A nanobody against a DUF4170 protein, round by round

The surface we are looking at has three parts: a helical face rich in aromatic side chains, neighbouring strands with an exposed backbone edge and an arginine, and loops bearing small hydrophobic patches. It belongs to a DUF4170 domain-containing protein from Pseudomonadota, and our binder is a nanobody. Every structure and binding outcome here is a computer prediction, not a measurement.

The target sequence is: MSKSTSSPESAPQLLHLVFGGELKTLNGHEFREPDSLDVVGIFPDYPSAYAAWKSAAQRSVDNAMMRYFVVPLHRMLDFSQPTTAAT

The starting nanobody is: QVQLVESGGGSVQAGGSLRLSCAASGYTDNIDRLGWFRQAPGKEREGVAALRIEGGSPYYADSVKGRFTVSLDNAKNTVYLQMNSLKPEDTALYYCAAMVPDEYEGIIFPDKTYWGQGTQVTVSA

Co-folded model of the target and the binder:
């Protein structure tokens, strides 16, 4: 799978969410305390989100169960959902 | 990708010791964690021990703390599991695992896992 990114100087904002927390298992995706996630922030492009993600991952090196994610939030904002986003 | 080759498994009496080795090759630059999982017949695969490549404290399952030691060669290509005071309940197929952040079209999942073929550890009473 090739990873391909281009500079966003002439493109619209591509918001990315960075967040993480302590997982229940070493290689799972369920958080131990989903009410207490570390929301690092929302960033205007992938390069800035990646930098924040890497910094958060490095700051948490002493906890082997901490995991951080980047999610392209701008793709979720493409849905025409009135007042309810569920289902 | 990442290729993982385990060795060091075998049969041993309870109270004995074994040392597992796992050599990683291929595209190893992005490995975040190396570790060991095991699966006994009829059970789910479980994490046993793991290390961050960049340092920090190792992870150990409660069932192996004080008996097993995970370590990493300075070259970052080989992870070891020293297993002491072995018990029959340690009998399982042991897998080396490399955990790699997976970057895909603006998404990062922290735990794309590559697996070895496994090495059998059998502990007799």
């Amino acid at each position: 799978m090739s990873k391909s990114t281009s500079s966003p100087e002439s493109a619209p904002q591509l918001l990315h969410l960075v967040f993480g927390g302590e997982l229940k298992t070493l290689n799972g995706h369920e958080f131990r305390e989903p009410d207490s996630l570390d929301v690092v922030g929302i960033f205007p492009d992938y390069p800035s989100a990646y930098a924040a993600w890497k910094s958060a991952a490095q700051r948490s090196v002493d906890n082997a169960m901490m995991r951080y994610f980047v999610v392209p939030l701008h793709r979720m904002l493409d849905f025409s959902q009135p007042t309810t986003a569920a289902t | 990708q990442v290729q993982l080759v385990e060795s060091g498994g075998g049969s041993v009496q309870a109270g004995g010791s074994l040392r597992l080795s796992c050599a990683a090759s291929g595209y190893t630059d992005n490995i975040d964690r190396l570790g060991w999982f095991r699966q006994a017949p009829g059970k789910e695969r479980e994490g046993v021990a793991a290390l961050r490549i960049e340092g920090g404290s190792p992870y150990y399952a409660d069932s192996v703390k004080g008996r097993f030691t995970v370590s990493l060669d300075n070259a970052k290509n080989t992870v070891y599991l020293q297993m002491n005071s072995l018990k029959p309940e340690d009998t399982a197929l042991y897998y080396c695992a490399a955990m790699v952040p997976d970057e895909y079209e603006g998404i990062i999942f922290p735990d794309k896992t590559y697996w070895g073929q496994g090495t059998q550890v059998t502990v007799s009473a």

Numbering runs sequentially along each chain, with no antibody scheme. Mutations are always in the binder, and I flag target residues as such. Each round modifies the best design so far, the incumbent.

We begin with Ala50→Arg, Glu105→Arg and Gly106→Asp. In CDR2, Ala50 rests on target Leu26. In CDR3, Glu105 makes a backbone hydrogen bond to target Arg75, and Gly106 skims the target around Val70. The change is predicted to hurt binding, and the model finds no convincing placement. Charges beside hydrophobic patches may be costly, and Arg105 could repel target Arg75.

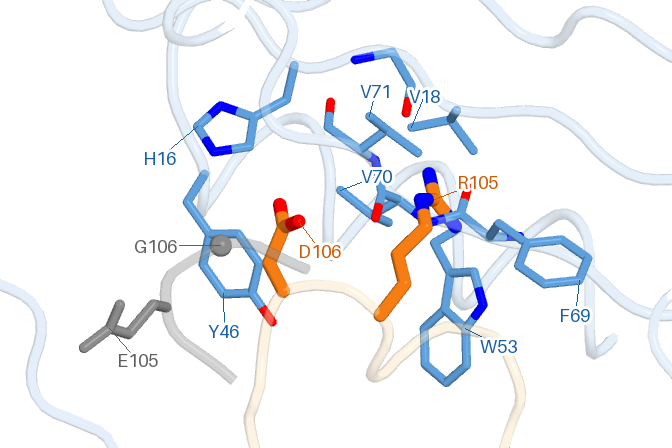
Gly106→Asp and Glu105→Arg, laid onto the earlier pose near target His16, Tyr46 and Val70, with old side chains gray, new ones orange and target residues blue. Throughout, dashed lines are the polar contacts of just the one model drawn; only those that persist from model to model count as bonds in the text.

Round two tries Arg52→Phe, Gly56→Arg and Pro101→Asn. Arg52 leans on target Val61, Gly56 brushes the same loop, and Pro101 sits against target Trp53. Once these are in, affinity is expected to be lower. The complex is too uncertain to read, though trading proline for asparagine may sacrifice both loop stiffness and a nonpolar contact.

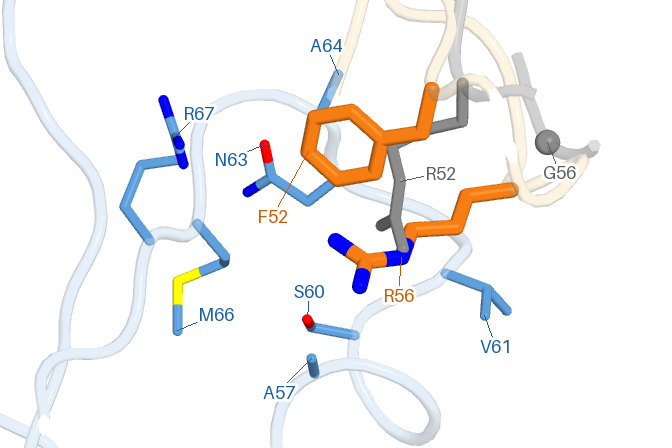
Arg52→Phe and Gly56→Arg beside target Val61, Asn63 and Met66.

Next come Glu105→Gln and Pro110→Met. Glu105 has its backbone bond to target Arg75, and Pro110 lies across target Arg67 and Phe69. This variant's affinity is estimated to be below the incumbent's, with no reliable docking. Perhaps flexible methionine cannot hold CDR3 in shape as proline does.

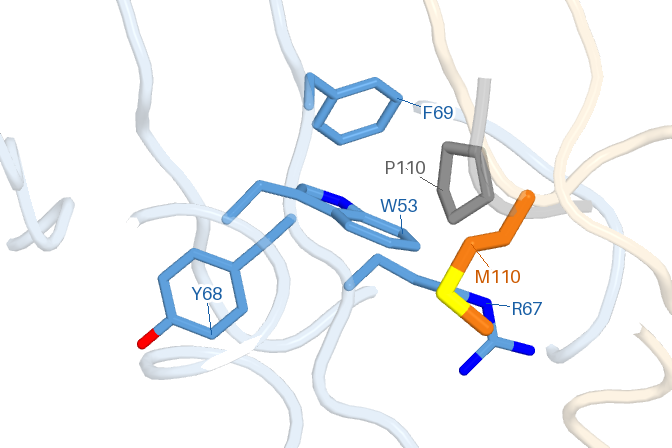
Pro110→Met near target Arg67 and Phe69.

Round four pairs Arg52→Ile with Glu103→Leu. Arg52 contacts target Val61, while Glu103 hydrogen-bonds to target Tyr46 and leans on target Tyr50. The model's guess is that the pair weakens binding. Both new side chains look reasonable for such neighbours, but without a trustworthy structure the loss stays unexplained.

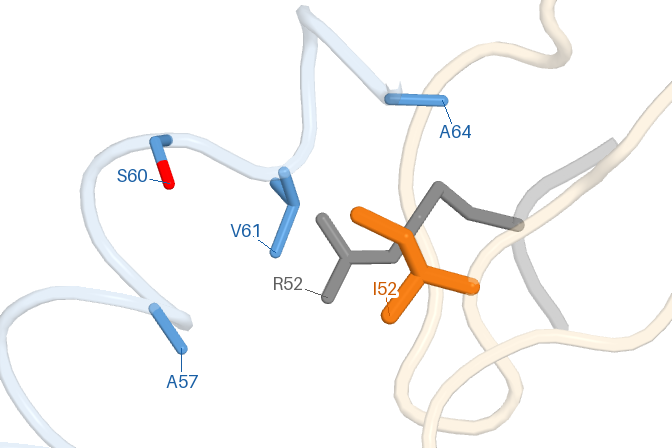
Arg52→Ile beside target Ser60, Val61 and Ala64.

Now take Arg33→Gly, Ile107→Leu and Ile108→Leu. Arg33, in CDR1, hydrogen-bonds to the backbone of target Ala64 and Met66. Ile107 touches target Pro72. Ile108 nestles among target Tyr46, Tyr50 and Trp53, pairing its backbone with target Val70. Introducing these sharply decreases predicted affinity, and no clear binding mode survives. Glycine cannot replace arginine's bonds, and leucine may suit a strand-like pairing less well than beta-branched isoleucine.

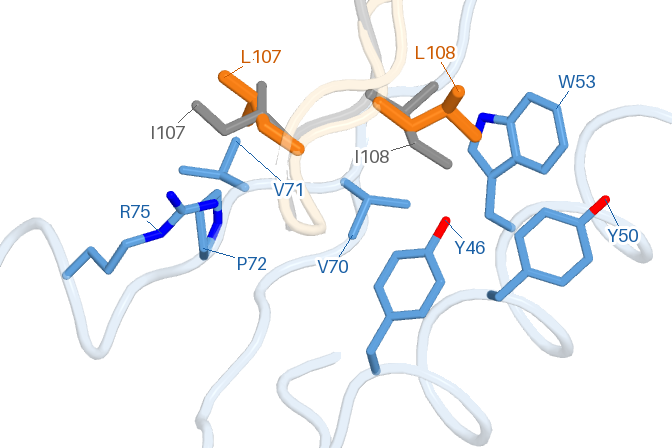
Ile107→Leu and Ile108→Leu among target Tyr50, Trp53, Val70 and Pro72.

Round six brings Glu54→Arg and Ile107→Tyr. Glu54 only grazes target Gln58, and Ile107 rests on target Pro72. Computationally, this binder compares very favorably with the incumbent, and replaces it. Tyr107 covers target Val71 as well as Pro72, while Arg54 finds no lasting partner. A broad ring on that nonpolar patch is a plausible explanation, although the charge reversal could contribute.

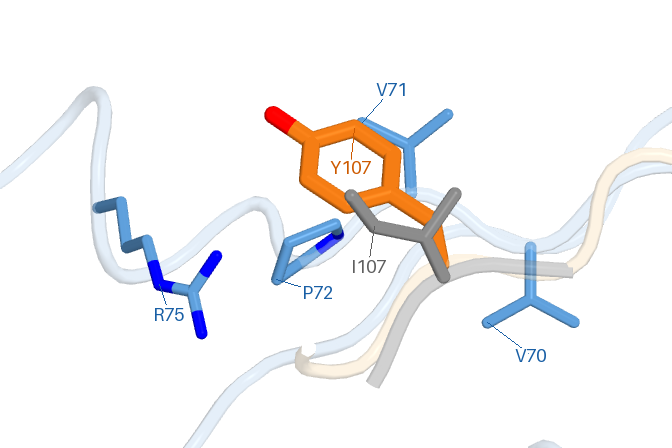
Ile107→Tyr beside target Val71 and Pro72.

Then we have Glu103→Ile, Tyr104→Arg and Thr113→Ile. Glu103 bonds to target Tyr46, Tyr104 has no regular contact, and Thr113 just reaches target Asn27. The change is predicted to help binding, so all three are kept. Ile113 settles against target Asn27, Ile103 only brushes the tyrosines, and Arg104 stays free. Elsewhere, binder Asp32 gains a salt bridge to target Arg67 and binder Arg52 bonds to the backbone of target Met66, while binder Glu105 loses a salt bridge to target Arg75. The benefit may come from this resettling.

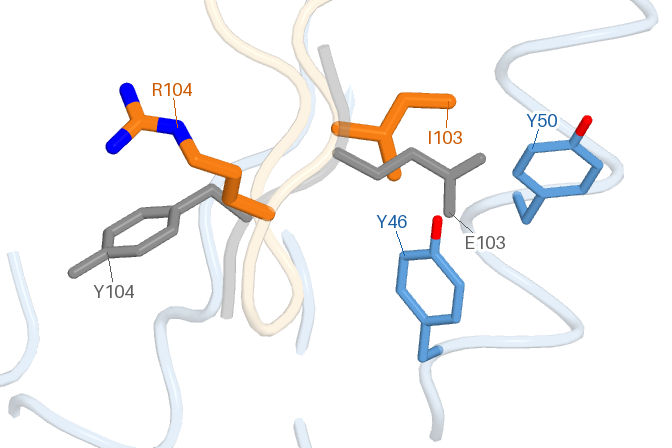
Glu103→Ile and Tyr104→Arg near target Tyr46 and Tyr50.

Round eight tests Arg52→Gly, Glu105→Asn and Gly106→Leu. Arg52 now bonds to the backbone of target Asn63 and Met66, Glu105 keeps its backbone bond to target Arg75, and Gly106 lies lightly on the surface. With these in place, affinity is expected to be much lower. The nanobody shifts, positions 105 and 106 lose touch, and the Asp32 bridge to target Arg67 disappears. New backbone pairing by binder Ser57 apparently cannot compensate, and glycine has no side chain to grip the loop.

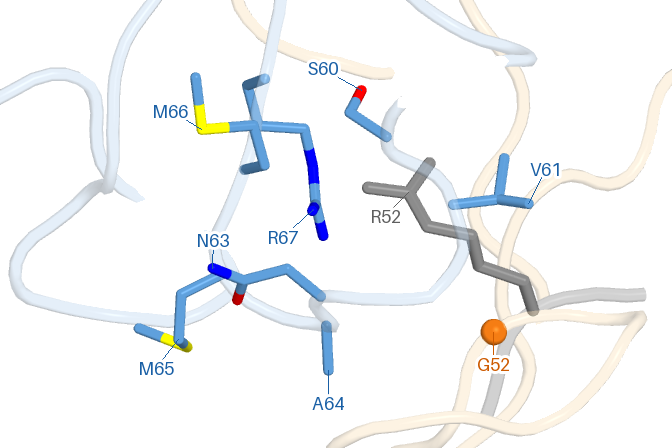
Arg52→Gly beside target Val61, Asn63 and Met66.

Consider Ala50→Glu, Gly55→Glu and Tyr107→Arg. Ala50 meets target Leu26, Gly55 grazes target Val61, and Tyr107 covers target Val71 and Pro72. The variant's estimated affinity falls far below the incumbent's, and its position is unresolved. Each mutation puts a charge against a nonpolar partner, probably shedding water for little return.

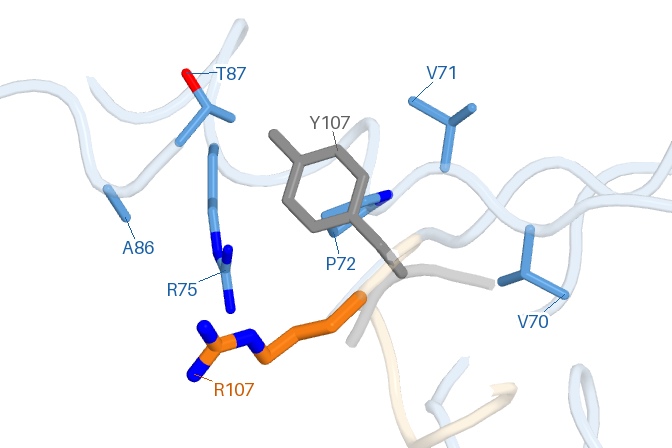
Tyr107→Arg, laid onto the earlier pose near target Val71, Pro72 and Arg75.

Round ten combines Gly55→Tyr and Ile103→Met. The old residues make only glancing contact, Gly55 with target Val61 and Ile103 with target Tyr46 and Tyr50. The model suggests binding is about unchanged, and the incumbent stays. Tyr55 does lie against target Val61, and Met103 reaches target Tyr50 and Trp53. Extra contact, it seems, need not bring extra affinity.

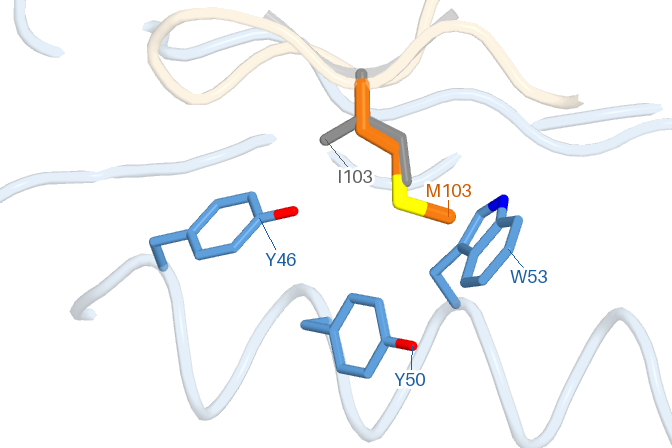
Ile103→Met near target Tyr46, Tyr50 and Trp53.

Ile103→Met appears again, with Ser57→Tyr and Tyr59→Ile. Ile103 skims the target's tyrosines, Ser57 skims its loop around Asp62, and Tyr59 rests on target Leu26 and Met65. Introducing the three decreases predicted affinity. Met103 sits as it did last round, Ile59 adds target Ala64, Tyr57 hardly engages, and binder Ile108 loses target Tyr50. Since methionine seemed tolerated, I suspect the CDR2 mutations.

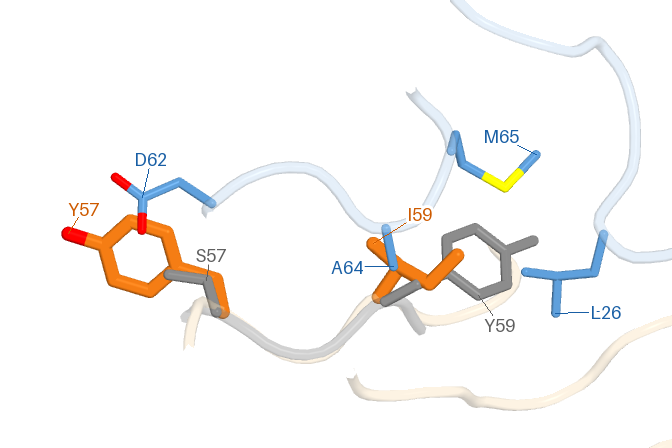
Ser57→Tyr and Tyr59→Ile near target Leu26, Asp62 and Met65.

Round twelve is Arg52→Phe, Ile103→Thr and Asp111→Thr. Arg52 holds the target's loop backbone, Ile103 lightly meets its helix, and Asp111 forms a salt bridge with target Arg67. Computationally, this binder compares very poorly with the incumbent, yielding no credible complex. Phenylalanine cannot donate arginine's hydrogen bonds and threonine lacks aspartate's charge, so two anchors probably go together.

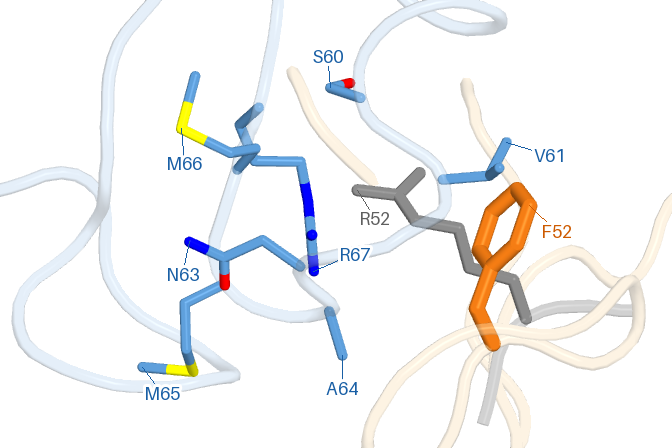
Arg52→Phe beside target Asn63, Met66 and Arg67.

What about Asp32→Tyr with Asp111→Glu? Both aspartates form salt bridges with target Arg67. The change is predicted to hurt binding badly, and the model cannot settle on an arrangement. Tyrosine removes one charge, and glutamate's extra length may misplace the other, though we cannot separate these effects.

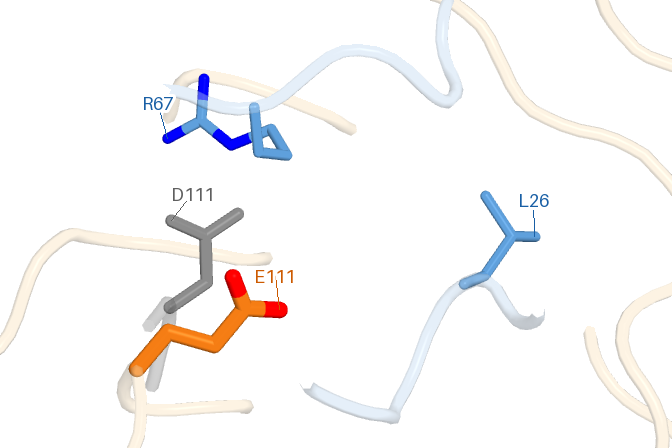
Asp111→Glu, laid onto the earlier pose near target Leu26 and Arg67.

Round fourteen makes Met99→Lys and Ile103→Leu, both in CDR3. Met99 grazes target Leu26, and Ile103 grazes target Tyr46 and Tyr50. Once both are in, expected affinity is far lower, with no dependable structure. Lysine may be unwelcome beside the target's leucine, but Leu103 has now featured in two losing variants and could share responsibility.

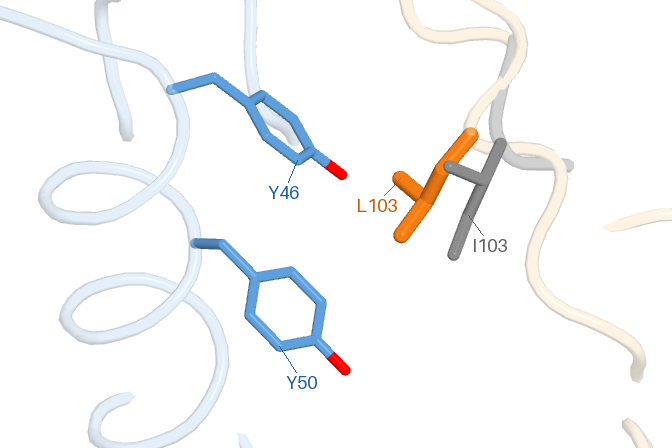
Ile103→Leu near target Tyr46 and Tyr50.

We turn to Met99→Leu and Tyr107→Ile. Met99 is at the fringe of target Leu26, and Tyr107 spans target Val71 and Pro72. Affinity is estimated to be lower than the incumbent's. Leu99 closes against target Leu26, but Ile107 keeps only target Pro72, and binder Pro101 and Glu105 lose contacts too. That fits the idea that the tyrosine mattered in round six.

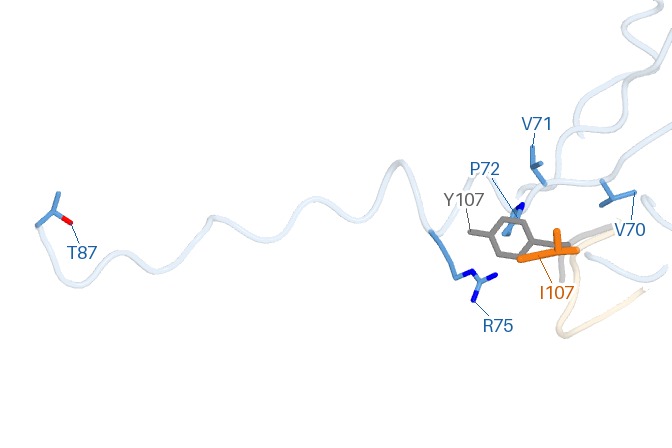
Tyr107→Ile beside target Val71 and Pro72.

Round sixteen joins Met99→Leu to Pro58→Thr and Phe109→Gly. Met99 skims target Leu26, Pro58 has no stable partner, and Phe109 by now only brushes target Phe69. The model's guess is that binding strengthens, and this becomes the incumbent. Leu99 again meets target Leu26, while Thr58 and Gly109 make just light contact. Binder Arg52 and Ser57 gain bonds to the backbone of target Ser60 and Val61, respectively, perhaps because removing proline lets CDR2 adjust. Yet some CDR3 contacts go, including binder Tyr107 on target Val71, so those cannot be the whole story.

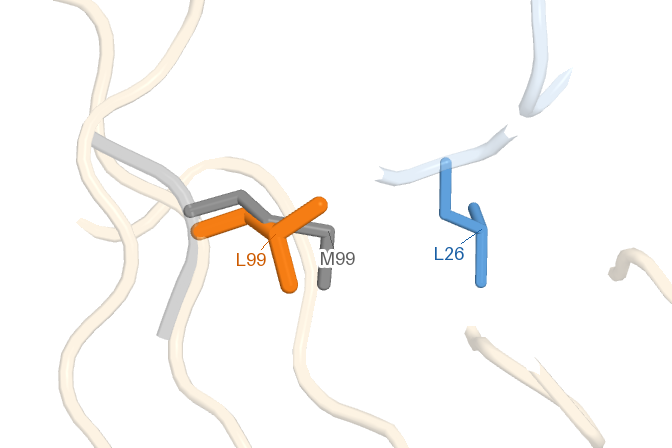
Met99→Leu beside target Leu26.

Now we try Arg33→Gly, Leu99→Ile and Ile108→Val. Arg33 bonds to the backbone of target Ala64 and lies along target Arg67, Leu99 touches target Leu26, and Ile108 sits against target Tyr50, Trp53 and Val70. Introducing these lowers predicted affinity. Val108 preserves its partners and backbone pairing, whereas Gly33 disengages and Ile99 loosens, making those two the likelier causes.

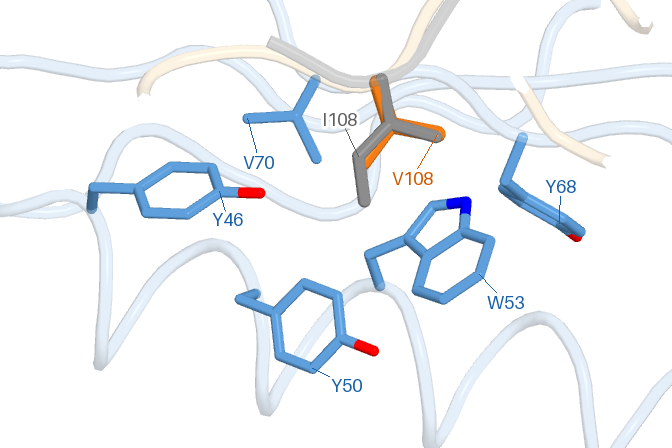
Ile108→Val among target Tyr50, Trp53 and Val70.

Round eighteen has Arg33→Ser, Arg52→Tyr and Pro110→Gly. Both arginines hydrogen-bond to the target's backbone between Ser60 and Met66, and Pro110 rests on target His29 and Phe69. Computationally, this binder does far worse than the incumbent and has no well-defined placement. Serine is probably too short, tyrosine cannot reproduce arginine's fan of donors, and glycine may slacken CDR3.

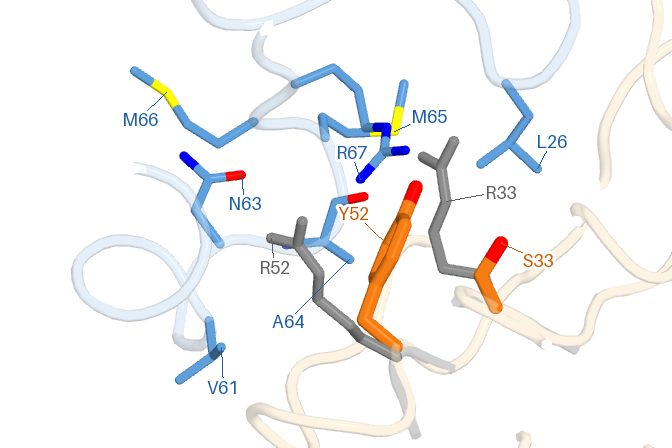
Arg33→Ser and Arg52→Tyr, laid onto the earlier pose near target Asn63, Ala64 and Met66.

Then come Tyr59→His and Ile103→Val. Tyr59 spans target Leu26 and Met65, and Ile103 now leans on target Trp53. The change is predicted to hurt binding. His59 retains only target Met65, Val103 scarcely reaches the helix, and binder Asp32 loses its bridge to target Arg67. Both replacements may simply be too small.

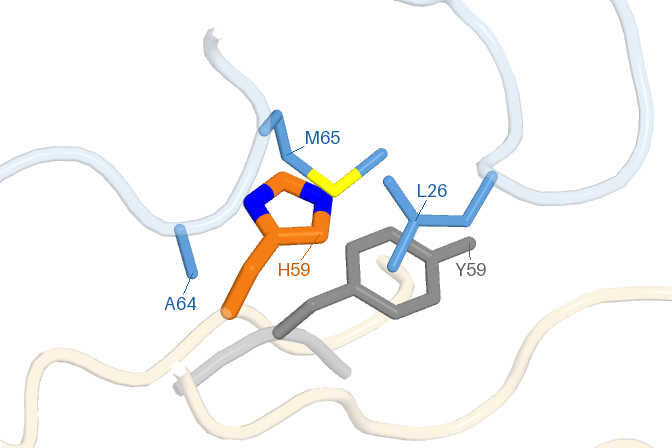
Tyr59→His near target Leu26, Ala64 and Met65.

The overall best is therefore the design from round sixteen, carrying Glu54→Arg, Pro58→Thr, Met99→Leu, Glu103→Ile, Tyr104→Arg, Ile107→Tyr, Phe109→Gly and Thr113→Ile. It is predicted to bind far better than the start, with a confidently modelled interface.

Its sequence is: QVQLVESGGGSVQAGGSLRLSCAASGYTDNIDRLGWFRQAPGKEREGVAALRIRGGSTYYADSVKGRFTVSLDNAKNTVYLQMNSLKPEDTALYYCAALVPDIREGYIGPDKIYWGQGTQVTVSA

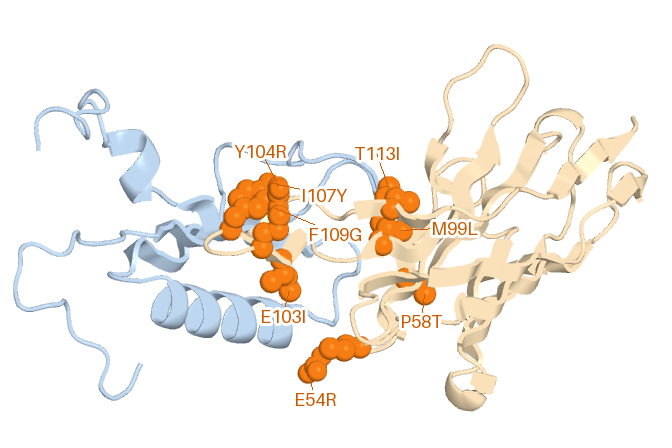
The final complex, with the target pale blue, the binder pale orange and side chains that differ from the start as orange spheres.

So what does this target want? Mutations always came in groups, so these preferences are inferences. The predictions favor arginines at binder positions 33 and 52, bonding to the target's backbone from Ser60 to Met66 despite the nearby positive charge of target Arg67. They favor aspartates at 32 and 111 to pair with that charge, and a small serine at 57 against the loop.

Around target Leu26, they favor binder Phe37, Ala50, Tyr59 and Leu99, with Ile113 at neighbouring target Asn27. Against the aromatic helix, they favor isoleucine or perhaps methionine at 103, and a beta-branched residue at 108 whose backbone pairs with target Val70. Binder Pro110 is worth keeping over target His29 and Phe69, as is Tyr107, though its contacts vary.

The predictions argue against putting charges beside the hydrophobic patches, replacing the anchoring arginines or aspartates, and giving up those polar anchors merely to add nonpolar bulk.